# Side-chain changes in a minibinder against Pandoraea glyoxalase

The target is a glyoxalase from Pandoraea.

Target sequence: MRTYLDAKIMAKSLRERLAREGIDISHAQALESVAAQFGFADWNVLAAKLASAPADGIVFDTVAPIHRIFDEAKAREFYVDFLGFQIDWEHRFAEGMPLYCQVSRAGMTLHLSGHFGDASPGATTFVFMRGVEAYQRDLSGKRYPNMNPGIEALDWGKQMTVTDPFNNRIRFCEPSD

Starting minibinder: GMTFAEMVELVNEEPFGNDLSEEELDALYERAKAVAEATPDPILREELLEEAKSIFDNFRRYR

Modelled complex:
Amino acid sequence: MRTYLDAKIMAKSLRERLAREGIDISHAQALESVAAQFGFADWNVLAAKLASAPADGIVFDTVAPIHRIFDEAKAREFYVDFLGFQIDWEHRFAEGMPLYCQVSRAGMTLHLSGHFGDASPGATTFVFMRGVEAYQRDLSGKRYPNMNPGIEALDWGKQMTVTDPFNNRIRFCEPSD
Amino acid sequence: GMTFAEMVELVNEEPFGNDLSEEELDALYERAKAVAEATPDPILREELLEEAKSIFDNFRRYR
Repeated sequence: MRTYLDAKIMAKSLRERLAREGIDISHAQALESVAAQFGFADWNVLAAKLASAPADGIVFDTVAPIHRIFDEAKAREFYVDFLGFQIDWEHRFAEGMPLYCQVSRAGMTLHLSGHFGDASPGATTFVFMRGVEAYQRDLSGKRYPNMNPGIEALDWGKQMTVTDPFNNRIRFCEPSD
Repeated sequence: GMTFAEMVELVNEEPFGNDLSEEELDALYERAKAVAEATPDPILREELLEEAKSIFDNFRRYR
């Protein structure tokens, strides 16, 4: 994440680099150039946006919903073979204990847990995404015997819902423009 | 009595922990329906009965 301080450092670096090539720009010109690179009309607009960044140092990097599973092989079949997620890591607290793992794809992260207390079955995870029609075609092309989801047109977007063997649902939604 | 949430946990465990016949799976479904039917509020009861049906339709999809 870029901060107000980072943007000012970027402007200073730009000015110093151009000066080494014999090109002098003002501090104000450098700030406006940085603002333009972020897609804002001027520095005052960028600075106002950056001033809304958390001042208390609290940053939430990602979220990983936990889905309850009851069969590790069926979970791998659904999440890896069908949905195309990769297993990032697997963990057991001791030999013979239930699996806990992280799976991910395209910036989405889930945890899958065989542990009774970590999650209830029947969870629903809602995912804002782009390319839902391409994903549906990918899934349909796999000819998975247990699931061939369609796309539902809704007022707020296009949605593909999948249900895993354990009754967890994922709603992949591409919002309307 | 058993809550609907406790029944959902049990019904997910049984099919994956045991080799259930179609008759045994039907009996488990009837137990889930009975828990839902014990709900006093008629709107919530109907929603829980629909959820129980959805759960068992999905089990049959993955058998």

All structures and binding effects described here are computed, not measured.

## Isoleucine 55 to histidine, phenylalanine 59 to lysine

In helix 3 of the starting design, the first template, Ile55 rests against target Asn167, while Phe59 grazes target Pro165 and Asn167. Relative to the template, this variant is predicted to bind better.

His55 hydrogen-bonds to target Asn167 and reaches Pro121, whereas Lys59 makes no lasting contact. The new bond may help, although binder Glu51 loses its salt bridge to target Arg169. Both changes are carried forward.

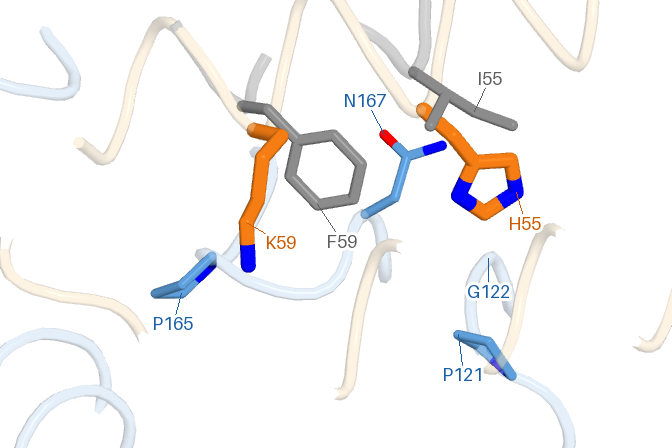
Isoleucine 55 to histidine and phenylalanine 59 to lysine, with old side chains gray, new ones orange, and target Pro121, Pro165 and Asn167 blue. These views use one predicted model apiece and draw its polar contacts as dashes; the discussion ignores those that don't recur across predictions.

## Asparagine 12 to methionine, glutamate 13 to glutamine, proline 15 to leucine, histidine 55 to isoleucine

In binder helix 1, Asn12 touches target Phe70 and Pro121, Glu13 touches Phe70, and Pro15 has no stable partner. The fourth change undoes His55. Together, the changes greatly boost predicted affinity.

Met12 additionally reaches target Phe166, plausibly because its long nonpolar chain suits this aromatic patch. Gln13 stays on Phe70, Leu15 remains uninvolved, Ile55 meets Asn167, and binder Glu51 regains its salt bridge. No single change can take the credit, and all four enter the template.

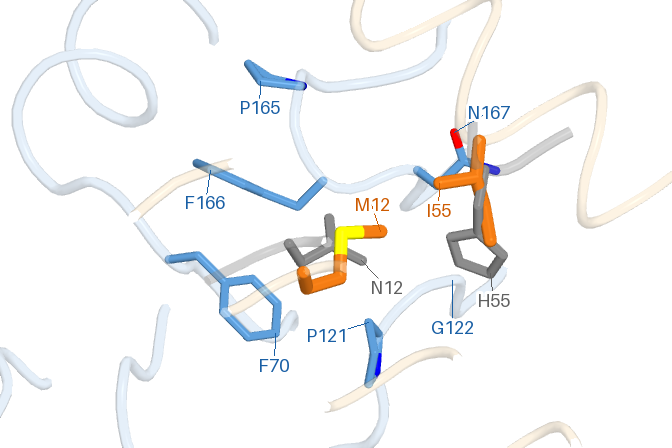
Asparagine 12 to methionine and histidine 55 to isoleucine, with target Phe70, Pro121, Phe166 and Asn167.

## Alanine 5 to glutamate, lysine 59 to phenylalanine

Neither Ala5, in helix 1, nor Lys59 steadily touches the target. For this pair of changes, the computed binding verdict is favorable.

Glu5 hydrogen-bonds to target Ser120, and the backbone of binder Tyr62 to target Lys74. These bonds may explain the gain, though the restored Phe59, without stable contact, could act indirectly. This variant becomes the template.

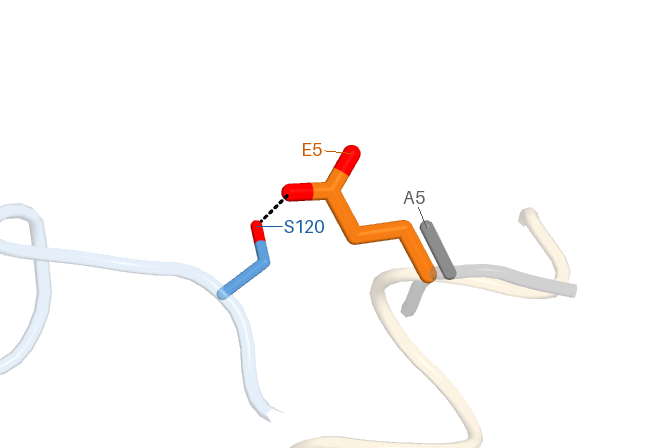
Alanine 5 to glutamate, with target Ser120.

## Glutamine 13 to tyrosine, glutamate 51 to glutamine

The binder is changed at Gln13, which lies against target Phe70, and Glu51, which bonds to target Asn167 and Arg169. What follows for predicted binding is essentially no net effect.

Tyr13 keeps Phe70 and hydrogen-bonds to target Arg68, while the uncharged Gln51 disengages. Gain and loss may cancel, and the template stands.

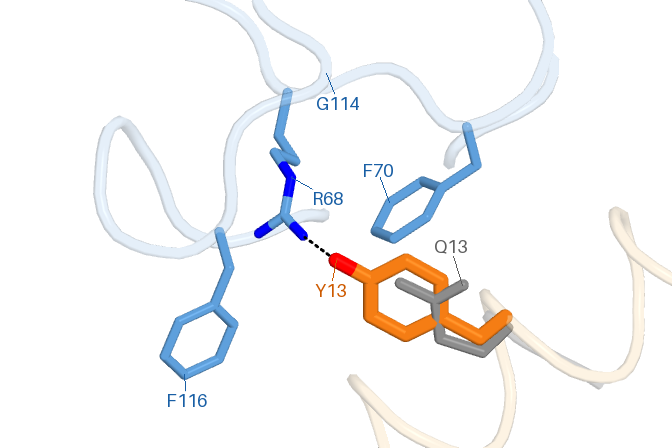
Glutamine 13 to tyrosine, with target Arg68 and Phe70.

## Methionine 12 to valine, phenylalanine 16 to tyrosine

Binder Met12 touches target Phe70, Pro121 and Phe166. One turn along, Phe16 sits among target Phe70, Asp71, Lys74, Pro165 and Phe166. In modelled binding, the variant falls far short of the template.

The shorter Val12 misses Phe166, while Tyr16 keeps its neighbors and hydrogen-bonds to the Pro165 backbone. Lost nonpolar contact or the cost of burying a hydroxyl could be responsible. Neither change is kept.

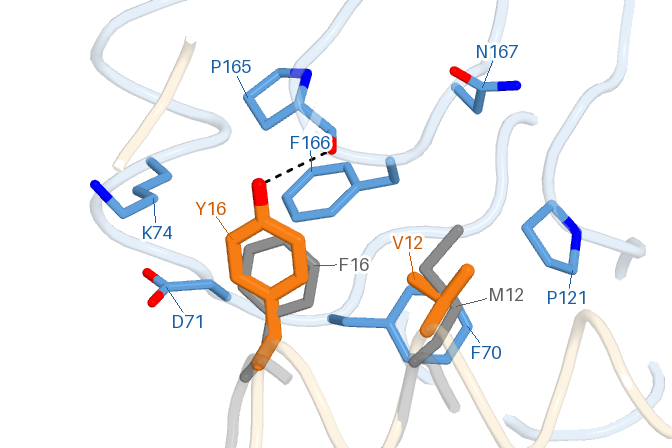
Phenylalanine 16 to tyrosine and methionine 12 to valine, with target Phe70, Pro121, Pro165 and Phe166.

## Glutamate 5 to aspartate, glutamine 13 to phenylalanine, arginine 61 to histidine, tyrosine 62 to histidine

Binder Glu5 and Gln13 meet target Ser120 and Phe70, respectively. In helix 3, Arg61 touches target Asn146 and Met147, as does Tyr62, which also contacts target Phe78, Tyr144 and Thr163 through Pro165. In silico, predicted affinity declines sharply relative to the template.

Asp5 loses Ser120, Phe13 only brushes Phe70, and neither histidine reaches Met147. Smaller side chains probably cover this surface poorly, though the causes cannot be separated. The template is retained.

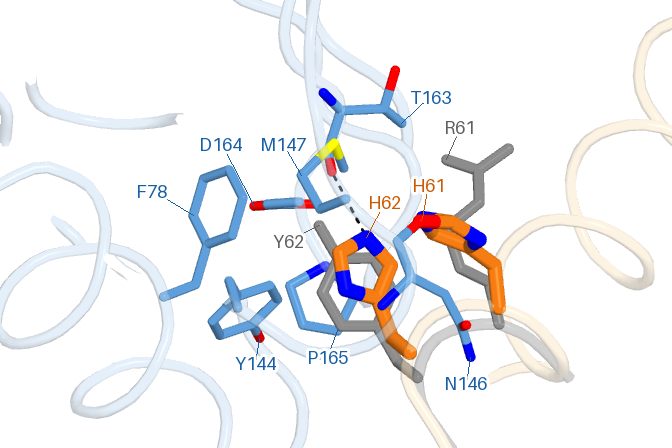
Tyrosine 62 to histidine and arginine 61 to histidine, with target Tyr144, Asn146 and Met147.

## Glutamate 9 to glutamine, phenylalanine 16 to leucine

In binder helix 1, Glu9 forms a salt bridge with target Arg68 and touches Phe70 and Phe116, while Phe16 occupies the patch around target Phe166. Relative to the template, this variant is expected to bind much worse.

It cannot be placed reliably on the target, so its contacts are unknown. Removing both a charge pair and an aromatic ring is a plausible cause. The variant is dropped.

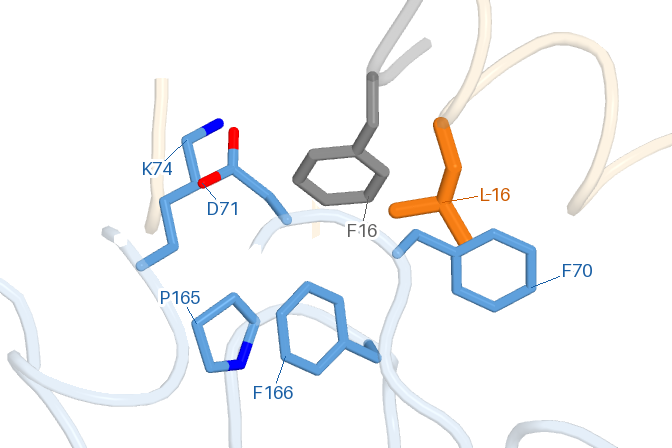
Phenylalanine 16 to leucine, with target Phe70, Lys74 and Phe166.

## Asparagine 58 to phenylalanine, tyrosine 62 to isoleucine

In binder helix 3, Asn58 hydrogen-bonds to target Asn167 and the Asp164 backbone, and Tyr62 to the target's Thr163 backbone. The changes severely compromise predicted affinity.

No dependable binding geometry emerges. Neither new side chain can form hydrogen bonds, which may leave the helix unanchored. The template is unchanged.

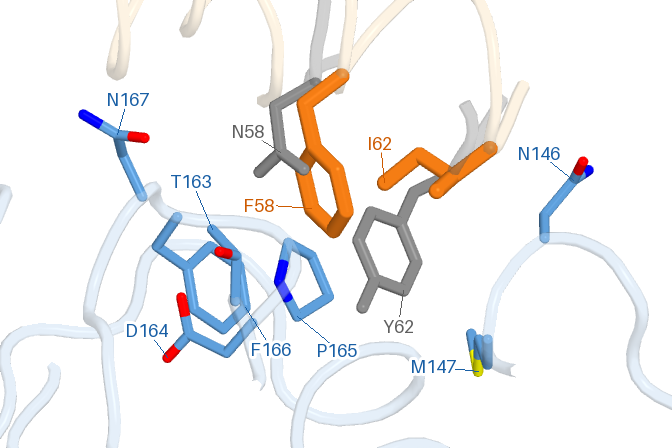
Tyrosine 62 to isoleucine and asparagine 58 to phenylalanine, with target Thr163, Asp164 and Asn167.

## Glutamate 9 to phenylalanine, phenylalanine 16 to arginine

Binder Glu9 pairs with target Arg68, and Phe16 lies beside target Lys74 and Phe166. Here the computed binding verdict is strongly unfavorable.

The complex is too uncertain to assign contacts. Phe9 cannot form the salt bridge, and Arg16 would presumably bring positive charge into a largely nonpolar site beside a lysine. Both are discarded.

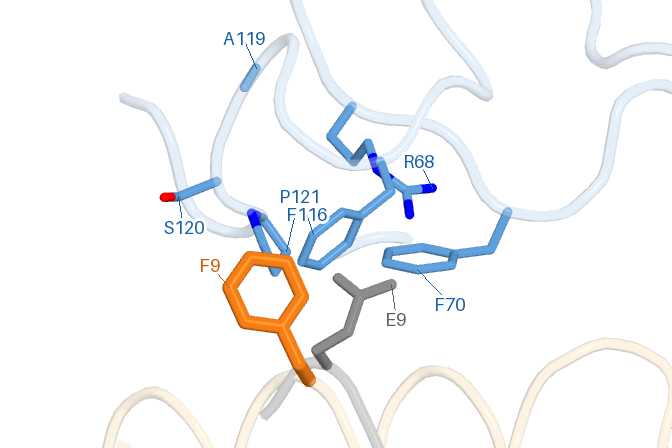
Glutamate 9 to phenylalanine, with target Arg68, Phe70 and Phe116.

## Glutamate 5 to aspartate, asparagine 58 to aspartate

The binder is changed at Glu5, bonded to target Ser120, and Asn58, bonded to target Asp164 and Asn167. What follows is a large predicted impairment of binding.

Asp5 loses Ser120, and Asp58 keeps only the bond to Asn167. Unlike asparagine, charged aspartate cannot donate a hydrogen bond to a backbone carbonyl, and target Asp164 may also repel it. The template stands.

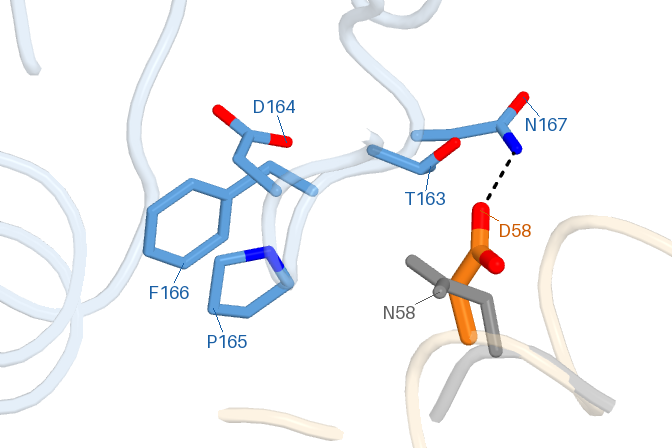
Asparagine 58 to aspartate, with target Asp164 and Asn167.

## Phenylalanine 16 to isoleucine, glutamate 51 to isoleucine, arginine 61 to phenylalanine, tyrosine 62 to tryptophan

Binder Phe16 and Tyr62 both touch target Pro165, Glu51 pairs with target Arg169, and Arg61 lies along target Asn146 and Met147. The variant's modelled binding substantially underperforms the template's.

Ile16 loses Pro165, Ile51 disengages, and Trp62 gives up target Tyr144, Asn146 and Lys74, while Phe61 preserves its position's contacts. Several losses probably add up, and nothing is carried forward.

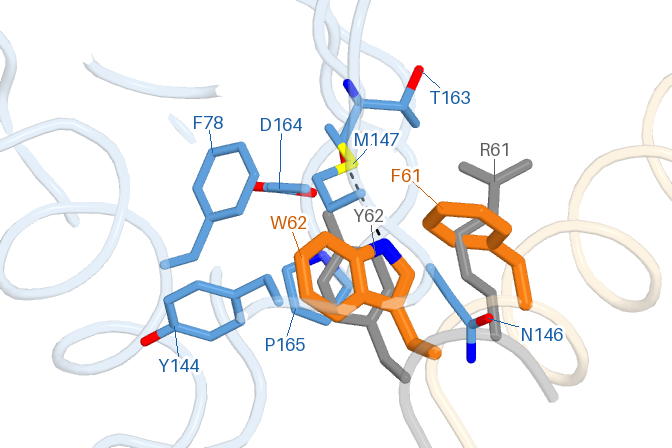
Tyrosine 62 to tryptophan and arginine 61 to phenylalanine, with target Tyr144, Asn146 and Met147.

## Valine 8 to phenylalanine, asparagine 58 to phenylalanine

Val8, in binder helix 1, rests on target Pro121, and Asn58 bonds to target Asp164 and Asn167. Computed affinity drops far below that of the template, which is kept.

The binder's placement is unresolved, as in the earlier Phe58 variant. This recurrence suggests that a bulky ring cannot replace the amide, although Phe8 may contribute.

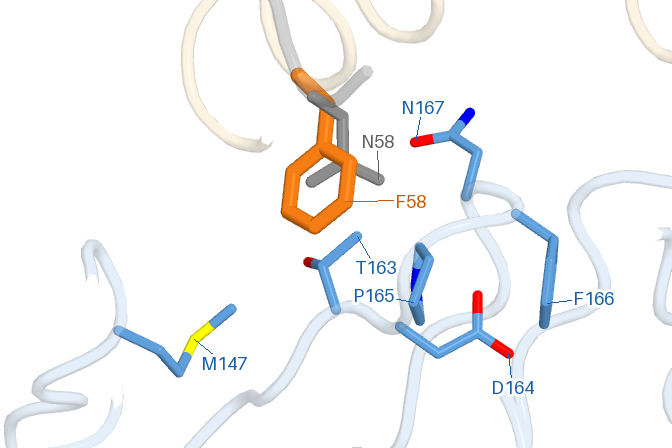
Asparagine 58 to phenylalanine, with target Asp164, Pro165 and Asn167.

## Valine 8 to tryptophan, tyrosine 62 to valine

Binder Val8 touches only target Pro121, whereas Tyr62 spans a broad surface including target Phe78, Tyr144 and Pro165. Relative to the template, this variant is predicted to bind worse.

Trp8 adds target Gly122, but Val62 retains only Pro165 and its backbone bond to target Lys74. Losing the ring likely outweighs the added contact. The variant is set aside.

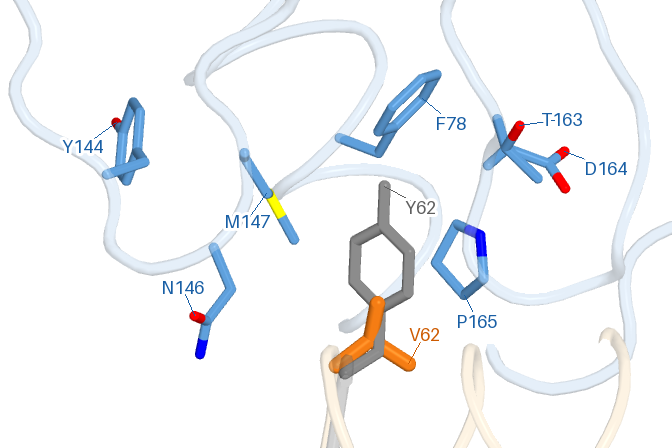
Tyrosine 62 to valine, with target Phe78, Tyr144 and Pro165.

## Glutamate 5 to aspartate, phenylalanine 16 to tyrosine

Binder Glu5 bonds to target Ser120, and Phe16 nestles against target Phe70, Pro165 and Phe166. The changes leave predicted affinity about the same, and the template stays.

Asp5 loses its bond, while Tyr16 again adds one to the Pro165 backbone. Unless these effects offset each other, both changes are mild, which points to Val12 and Asp58 as the main liabilities in the earlier pairs.

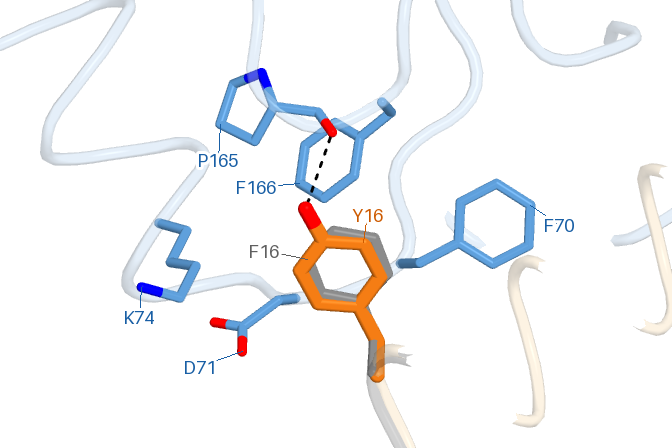
Phenylalanine 16 to tyrosine, with target Phe70, Pro165 and Phe166.

## Glutamate 5 to leucine, phenylalanine 16 to tryptophan, glutamate 51 to arginine, tyrosine 62 to isoleucine

Binder Glu5 and Glu51 engage target Ser120 and Arg169, respectively, while Phe16 and Tyr62 share target Pro165. The computed binding verdict is heavily unfavorable.

Trp16 keeps the same neighbors, but Leu5 disengages, Ile62 loses most of the tyrosine's contacts, and Arg51 sets a positive charge near Arg169. Repulsion and lost packing probably combine. None of the changes is adopted.

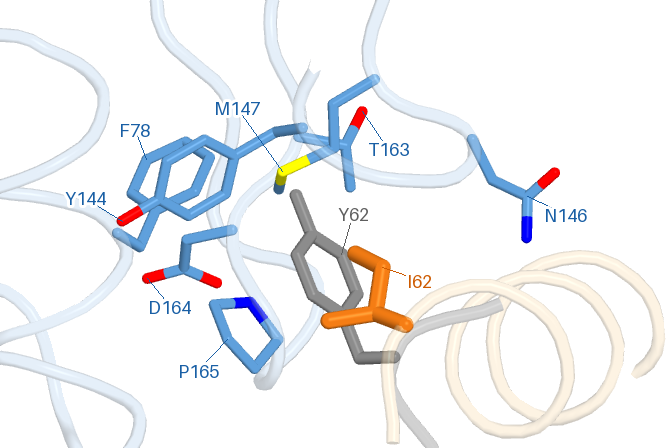
Tyrosine 62 to isoleucine, with target Phe78, Met147 and Pro165.

## Glutamate 51 to glycine, isoleucine 55 to methionine

The binder is changed at Glu51 and Ile55, which both contact target Asn167, with Glu51 also bridging to Arg169. The expected result is impaired binding.

Gly51 makes no stable contact, Met55 only skims Asn167, and binder Ser54 and Asn58 lose their bonds to it. Glycine may also loosen the helix. The template is retained.

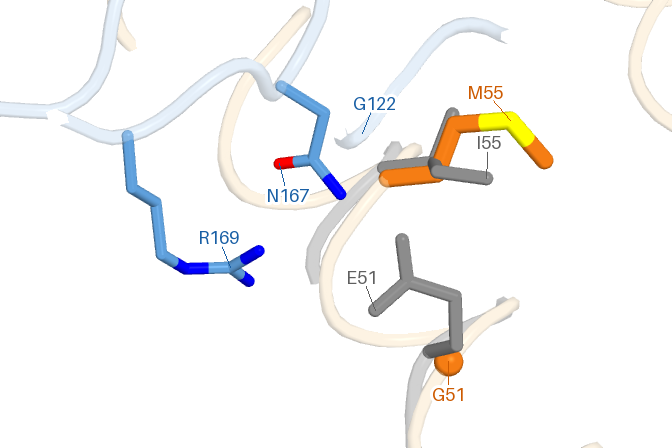
Glutamate 51 to glycine and isoleucine 55 to methionine, with target Asn167 and Arg169.

## The final design and what the target favors

The best design is the third variant: GMTFEEMVELVMQELFGNDLSEEELDALYERAKAVAEATPDPILREELLEEAKSIFDNFRRYR

Its net changes are alanine 5 to glutamate, asparagine 12 to methionine, glutamate 13 to glutamine and proline 15 to leucine. It is predicted to bind far better than the starting design, with a confidently modelled interface.

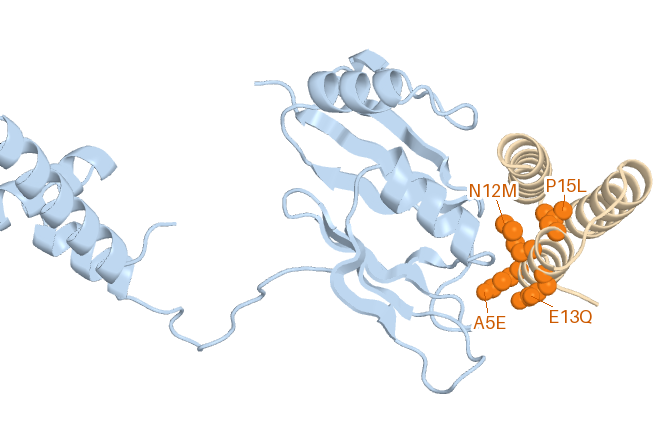
The final complex, with the target pale blue, the binder pale orange and side chains that differ from the start as orange spheres.

On binder helix 1, the predictions favor a long nonpolar residue such as methionine at position 12 and phenylalanine or tyrosine at 16, covering target Phe70 and Phe166, with glutamate at 9 opposite target Arg68. Positions 5 and 13 appear more tolerant.

On helix 3, they favor glutamate at 51 opposite target Arg169, Ser54 and Ile55 beside target Asn167, and asparagine at 58 and tyrosine at 62 for bonding to the target backbone, the tyrosine also providing broad packing.

Because the changes come in groups, these preferences are inferences. The predictions argue against shortening binder residue 12, removing the ring at 16, placing positive charge at 51, putting an acid or a bulky ring at 58, and replacing Tyr62.